The surface covered by this binder was a helical patch on a plasmid stabilization system protein from Clostridia. Alanine, leucine and isoleucine side chains gave the patch a nonpolar middle, flanked by an arginine on one side and two aspartates on the other. The binder was a 76-residue miniprotein that met it with its second and third helices.

Target sequence: MQYRLRVTREASEDVTGLAGYIARKFANIDAALNFLDKYDKEVQRLTNFPFGYRGVSFEYRGYEIRIKSFGTYNVFFTVDIAEKQVFVLRVLKDRQDWKTILGSQDEYHFE

Starting binder sequence: MTADEKKALLRRYIRELSVIVAENPQFPPATLKKIRHIIILLKGELADLENNPGGEVEAELIFALYELGLRVARGE

Structure prediction before any mutation:
Amino acid sequence: MQYRLRVTREASEDVTGLAGYIARKFANIDAALNFLDKYDKEVQRLTNFPFGYRGVSFEYRGYEIRIKSFGTYNVFFTVDIAEKQVFVLRVLKDRQDWKTILGSQDEYHFE
Amino acid sequence: MTADEKKALLRRYIRELSVIVAENPQFPPATLKKIRHIIILLKGELADLENNPGGEVEAELIFALYELGLRVARGE
Repeated sequence: MQYRLRVTREASEDVTGLAGYIARKFANIDAALNFLDKYDKEVQRLTNFPFGYRGVSFEYRGYEIRIKSFGTYNVFFTVDIAEKQVFVLRVLKDRQDWKTILGSQDEYHFE
Repeated sequence: MTADEKKALLRRYIRELSVIVAENPQFPPATLKKIRHIIILLKGELADLENNPGGEVEAELIFALYELGLRVARGE
């Protein structure tokens, strides 16, 4: 069973910023490319079994926001069971204050 | 190199690599993915300059990203 993946502009900007930070901080383009490759694989896995991840105490448009971790990063997403869609809302480092970020954001933009 | 010159260079490199991807769908999927990831990194540098004009985006990183994109497109 495979869900369709929808990624918000906000999540895309998060990923771009994280990859750029890795490239600059470690002077290592390969590390940044590996991060992007791993991110792509992790979000693809969401489309196969999105229910295997716990919710957090926030919702987007009535959908529970769930969390998938990989390395030191967290993917925040919602699942629309009726339409078989996964919406990736944000991608943040695990030490970012995601509670404040998710709690203060009520609109997302799809590209 | 000034921030404006760096932005212009980044926009040009993003456009050129994007055209390569669009015009060469016959490239191996792994090759196209790698070029797209390099474009993402270039876009990130551009966004940093646009959001922080006094920030320090190194020209050497911009050149290295573009050169790697061209090497990948050549099959190297």

All structures and outcomes here were computed, with each mutation's effect inferred from a predicted complex and never measured.

In the starting model, the binder's Leu41 sat among the target's Ala19, Ala32, Leu33 and Leu36, with the binder's Ile40 alongside on target Thr16 and Leu36. From helix 3, Leu61 and Leu65 rested on target Ile29. Polar links lay at both ends: the binder's Lys33 and His37 engaged target Asp37 and Asp40, respectively, and its Glu45 paired with target Arg24. Each round mutated the running best, initially this design, and was judged against it.

Round 1 changed Leu65 to Phe in helix 3, and the predicted binding outlook was negative. Leucine had packed against the target's Ile29, whereas the phenylalanine variant could not be placed on the target with confidence. Both side chains are hydrophobic, so the larger, rigid ring may have been the wrong shape for this spot. Leu65 stayed.

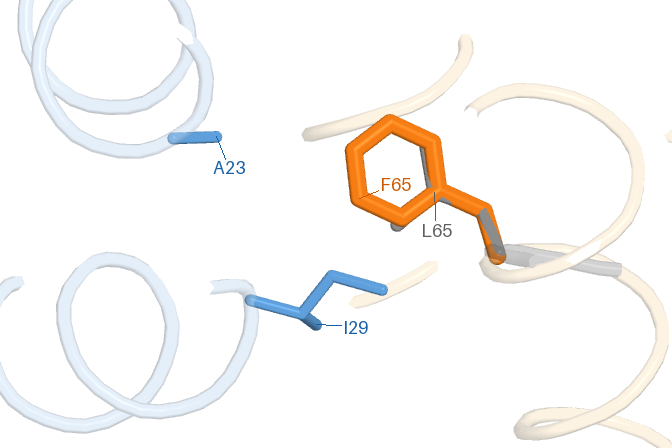
Leu65 to Phe near target Ala23 and Ile29, with the old side chain in gray, the new one in orange and target residues in blue, as in the other close-ups. The close-ups each come from a single predicted structure, whose polar contacts are dashed; the text goes by what most predictions agree on, which may be fewer bonds.

Round 2 swapped Lys43 to Arg in helix 2, which appeared neutral in the calculation. Each side chain only grazed the target's Thr16. Exchanging one long, positive residue for another at the fringe of an interface changes little, and the running best kept its lysine.

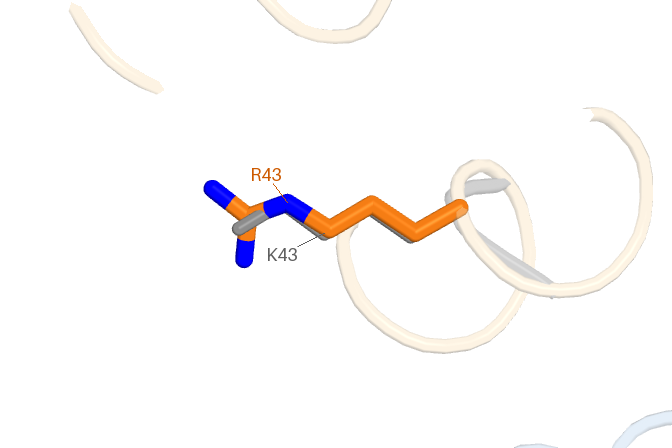
Lys43 to Arg, with no target residue close enough to be drawn.

Round 3 took Glu45 to Leu, also in helix 2, and according to the model this probably gave a large boost in affinity. Glutamate had lain against the target's Arg24 and formed a salt bridge with it. Leucine gave that up and packed on target Gly20. Glycine has no side chain, so it leaves a shallow patch of helix that a nonpolar group can cover. Covering it was plausibly worth more than an ion pair competing with water. This variant became the running best.

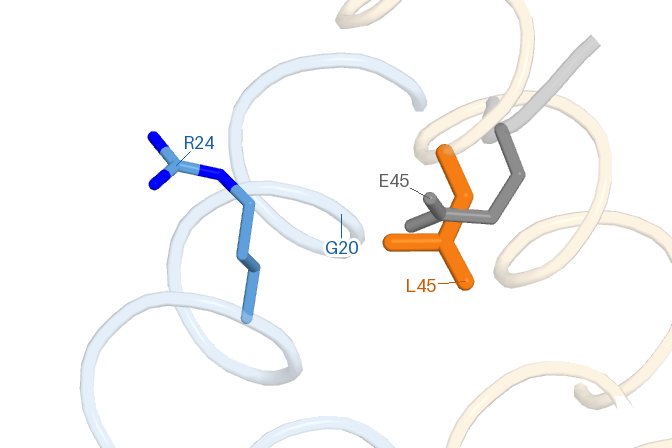
Glu45 to Leu beside target Gly20 and Arg24.

Round 4 combined His37 to Arg and Leu49 to Ala in helix 2 with Glu56 to Asp and Val57 to Glu in the following loop. With all four introduced, binding was expected to weaken. Arg37 kept histidine's packing on the target's Leu36 and Asp37 and replaced its hydrogen bond to target Asp40 with a salt bridge. Position 49 had no lasting contact in either form. Both loop positions lost their faint touch on target Arg24, while the binder's Glu58 settled against it. The loss could not be assigned to one mutation from this round, and the set was dropped.

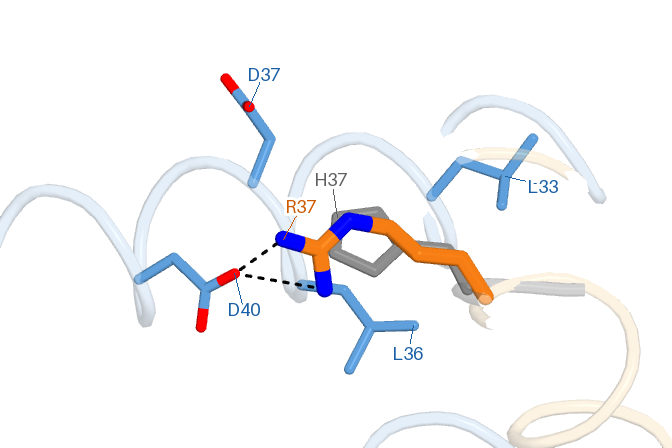
His37 to Arg among target Leu33, Leu36, Asp37 and Asp40.

Round 5 changed only His37 to Val, which pushed predicted binding sharply downward. No reliable complex emerged. Histidine had done two jobs, lying against the target's Leu36 and Asp37 while hydrogen bonding to target Asp40. Valine is shorter and has no polar group to offer an aspartate, which may explain the size of the drop. It was rejected.

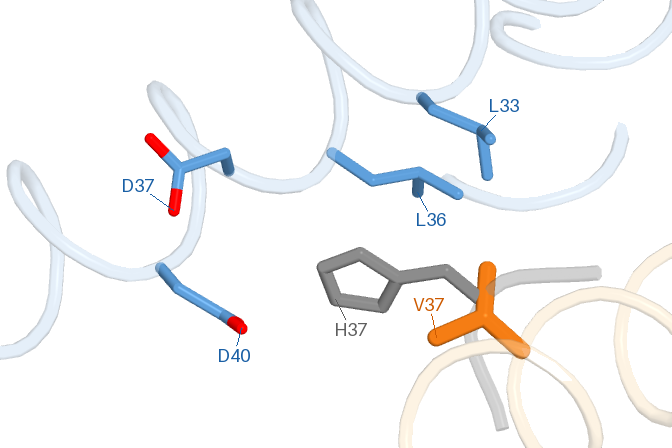
His37 to Val near target Leu33, Leu36, Asp37 and Asp40.

Round 6 tested His37 to Arg by itself, and the computed outlook for binding was unfavorable. Arginine preserved the packing and formed salt bridges with both Asp37 and Asp40 of the target, but the binder's Lys33 lost its own bridge to Asp37. The new charge may have displaced an existing partner, and a long, flexible side chain also costs more to hold still than a compact ring. This mutation could therefore have contributed to the decline in round 4. His37 remained.

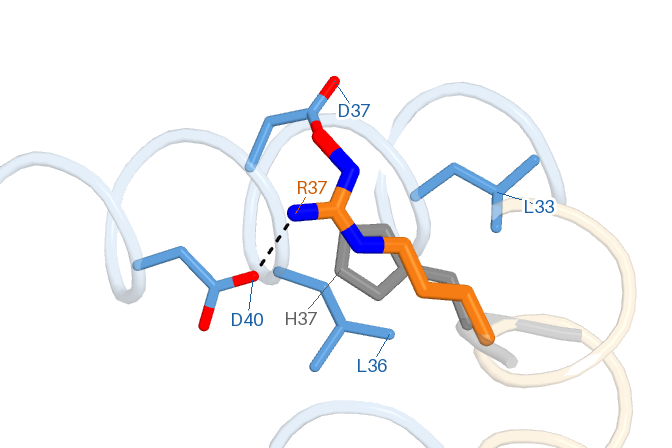
His37 to Arg, made alone, with target Leu33, Leu36, Asp37 and Asp40.

Round 7 brought together Leu41 to Glu and Leu45 to Lys in helix 2 with Leu61 to Phe and Leu68 to Val in helix 3. In the calculation, the set appeared to compromise binding severely, leaving no trustworthy pose. Leu41 had filled the nonpolar center, Leu45 had covered target Gly20, Leu61 had packed on target Arg24 and Ile29, and Leu68 had brushed target Ile29 and Leu33. Burying a glutamate among hydrocarbons is costly, and lysine would bring a like charge near Arg24. Either is a plausible cause, but neither was tested alone. None of the four was kept.

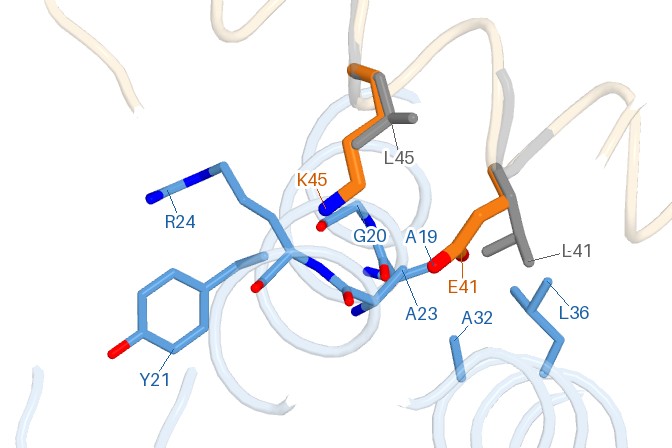
Leu41 to Glu and Leu45 to Lys, with the variant laid onto the earlier design's pose near target Ala19, Gly20, Arg24, Ala32 and Leu36.

Round 8 enlarged Gly44 to Tyr in helix 2, which the model suggested probably lowered affinity. Glycine had just skimmed the target's Thr16 and Gly20, while tyrosine lay across Thr16, Gly17, Gly20 and Arg24. The binder's Leu41 also reached target Ala23, but its Ile40 came away from target Leu36. The ring may have acted as a wedge, making contacts of its own while shifting the helix from its seat. Gly44 was retained.

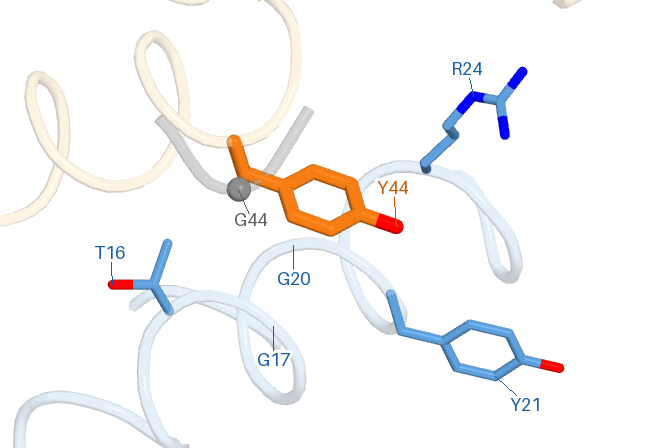
Gly44 to Tyr against target Thr16, Gly17, Gly20 and Arg24.

Round 9 changed Ile40 to Met in helix 2, and with it in place, binding was predicted to weaken. Methionine kept isoleucine's contacts with the target's Thr16 and Leu36 and extended to Val15, so the contacts alone did not explain the result. Its greater flexibility may have outweighed the extra reach. Isoleucine stayed.

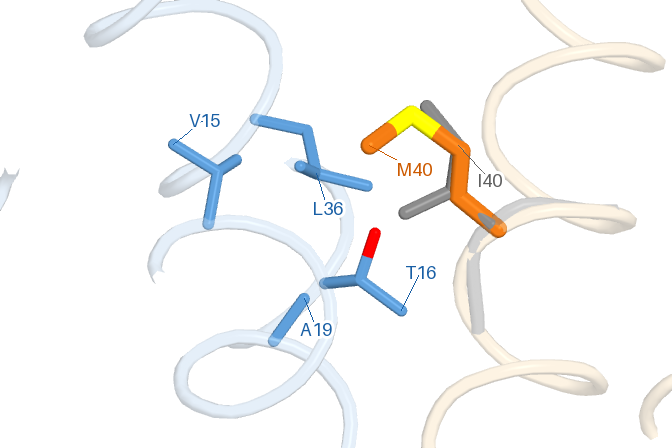
Ile40 to Met among target Val15, Thr16, Ala19 and Leu36.

Round 10 exchanged Lys34 to Arg in helix 2, which left predicted binding essentially where it was. In the running best, lysine made only glancing contact with the target's Leu33. Arginine packed against it, and the binder's His37 gained a hydrogen bond to target Asp37. These additions brought no clear benefit, and the mutation was not adopted in this round.

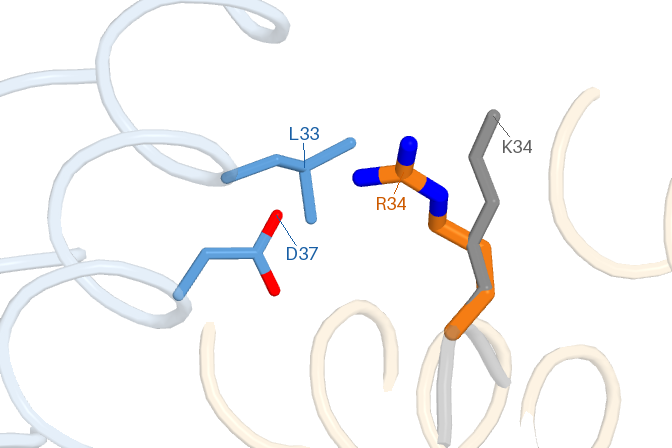
Lys34 to Arg beside target Leu33 and Asp37.

Round 11 made Leu41 to Tyr, Lys43 to Tyr and Leu45 to Ile in helix 2, along with Leu65 to Phe in helix 3. The predicted binding outlook was strongly negative, and the model found no convincing arrangement of the two proteins. The three leucines had covered the nonpolar center, target Gly20 and target Ile29, while Lys43 had been peripheral. Phe65 had already been unfavorable alone, and a tyrosine at 41 may have overfilled the center, but their shares could not be separated. The running best was unchanged.

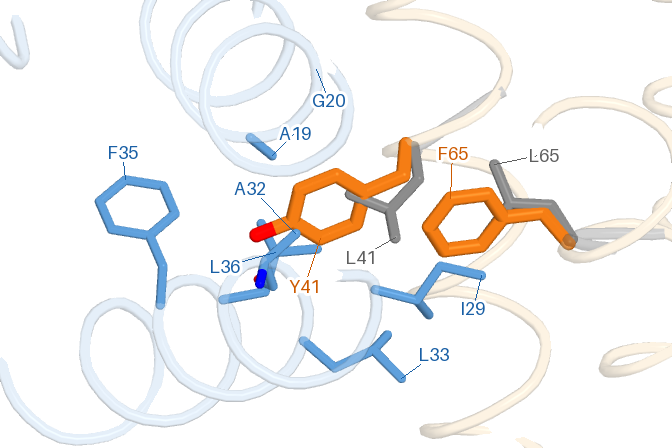
Leu41 to Tyr and Leu65 to Phe, with the variant laid onto the earlier design's pose near target Ala19, Ile29, Ala32, Leu33 and Leu36.

Round 12 shortened Glu56 to Ser in the loop, and by computation it appeared to make no real difference. Both residues were at the very limit of contact with the target's Arg24. The glutamate had formed no salt bridge, so there was probably little to lose with its charge. Glu56 stayed.

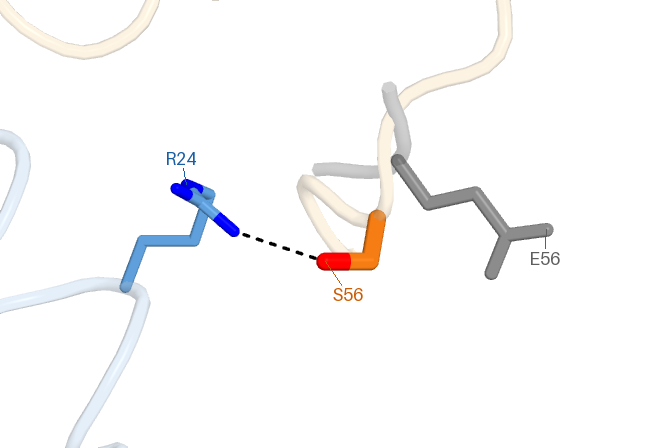
Glu56 to Ser near target Arg24.

Round 13 changed Asp48 to Phe in helix 2, and in the model this probably raised affinity. In the running best, aspartate had both packed on the target's Arg24 and formed a salt bridge with it. Phenylalanine kept only the packing. Arginine offers a hydrocarbon stem and a flat, charged tip, both of which can suit an aromatic ring. As at position 45, a nonpolar residue was preferred to an acid beside this arginine. The variant became the running best.

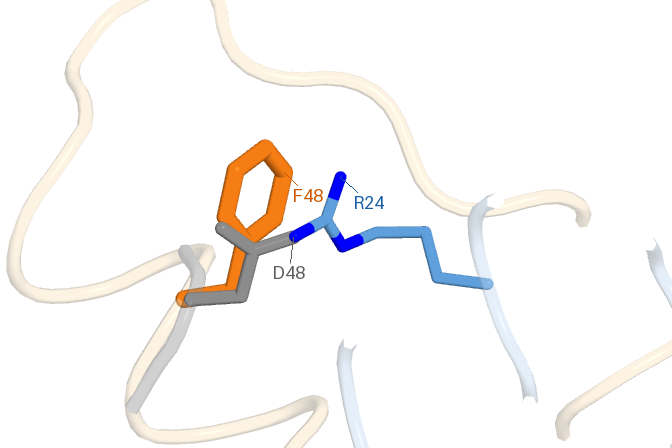
Asp48 to Phe against target Arg24.

Round 14 combined Pro28 to Ala in a loop, Lys34 to Arg and Ile39 to Lys in helix 2, and Leu65 to Ile in helix 3. With these introduced, binding was expected to improve. Positions 28 and 39 had no consistent contact with the target before or after. Arg34 again packed on target Leu33, and Ile65 took over leucine's contact with target Ile29. Elsewhere, the binder's Arg36 gained a salt bridge to target Asp40, while its Leu41 lost contact with target Leu36. The new bridge may have helped, but no single mutation could take the credit, and Arg34 alone had been neutral earlier. All four were carried into the new running best.

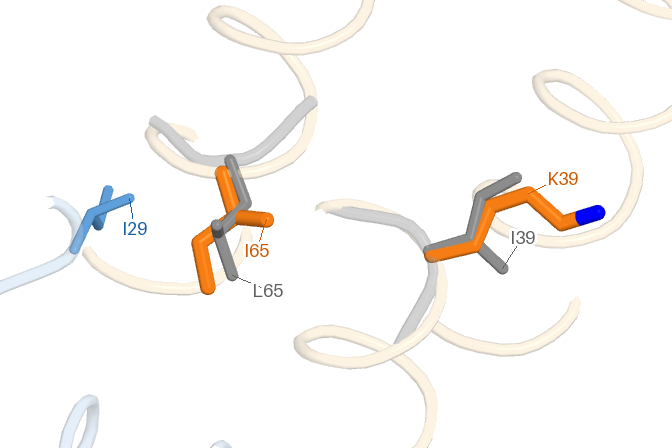
Leu65 to Ile and Ile39 to Lys, with target Ile29.

Round 15 introduced Lys33 to Ser and His37 to Tyr in helix 2, Val57 to Ala in the loop and Ala64 to Pro in helix 3. Together they moved predicted binding downward. Tyr37 packed on the target's Leu36, Asp37 and Asp40 and hydrogen bonded to both aspartates, and the binder's Leu41 regained target Leu36. However, Ser33 lost lysine's salt bridge to target Asp37, and Ala57 lost a slight touch on target Arg24. Pro64, like alanine, only grazed target Ile29, but the binder's Leu61 came off that residue, perhaps because proline distorts a helix. Any of these could have mattered, and the set was discarded.

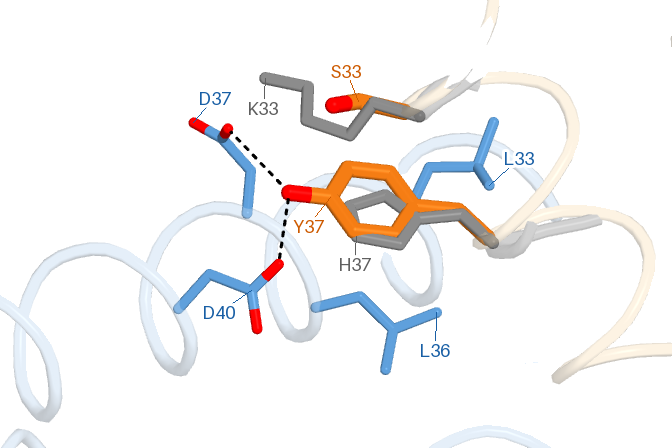
His37 to Tyr and Lys33 to Ser near target Leu33, Leu36, Asp37 and Asp40.

Round 16 took Ala64 to Leu in helix 3, and the modelled binding outlook was neutral. Despite its size, leucine came no further than alanine's marginal contact with the target's Ile29. The added bulk apparently found nothing to cover, and Ala64 stayed.

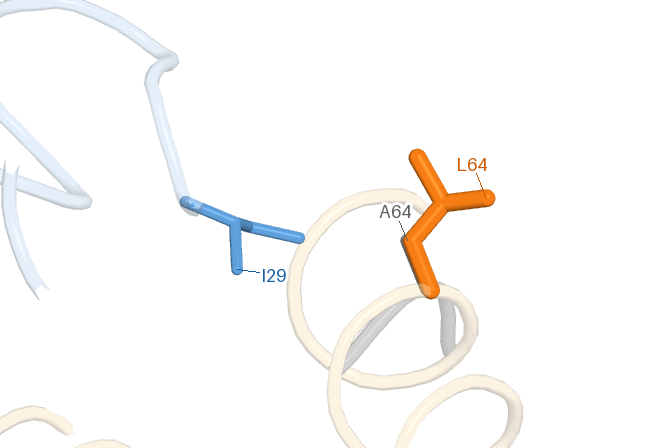
Ala64 to Leu near target Ile29.

The best design overall was the one from round 14, carrying Pro28 to Ala, Lys34 to Arg, Ile39 to Lys, Glu45 to Leu, Asp48 to Phe and Leu65 to Ile. It was predicted to bind far better than the starting design, with a confidently modelled interface in which Leu45 now joined Phe48 against the target's Arg24.

Final binder sequence: MTADEKKALLRRYIRELSVIVAENPQFAPATLKRIRHIKILLKGLLAFLENNPGGEVEAELIFAIYELGLRVARGE

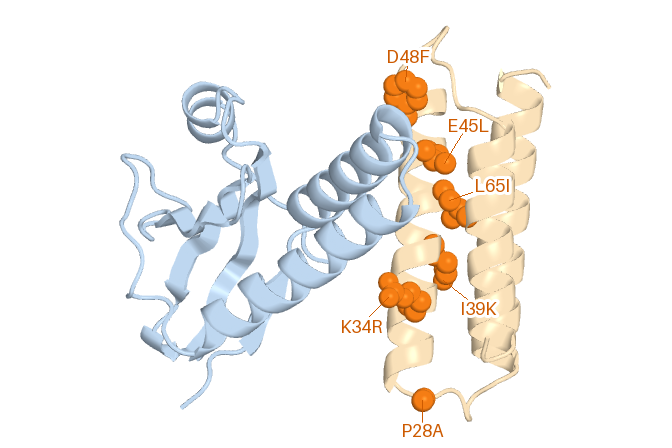
The whole final complex, with the target in pale blue, the binder in pale orange and side chains that differ from the start as orange spheres.

For this target, the predictions favored a snug aliphatic center: binder Ile40 on target Thr16 and Leu36, Leu41 on target Ala19, Ala32 and Leu33, and Leu61 with leucine or isoleucine at 65 on target Ile29. Around target Gly20 and Arg24, they preferred nonpolar cover from Leu45 and Phe48 to acidic salt-bridge partners. At target Asp37 and Asp40, they favored the compact, hydrogen-bonding His37, with the binder's Lys33 and Arg36 supplying positive charge. The mutations tried alone at binder positions 34, 43, 56 and 64 mattered little. The substitutions to avoid, by these predictions, were valine or arginine at 37, methionine at 40, tyrosine at 44 and phenylalanine at 65. Charge or aromatic bulk at 41 also looked risky, although it was only tried in combination.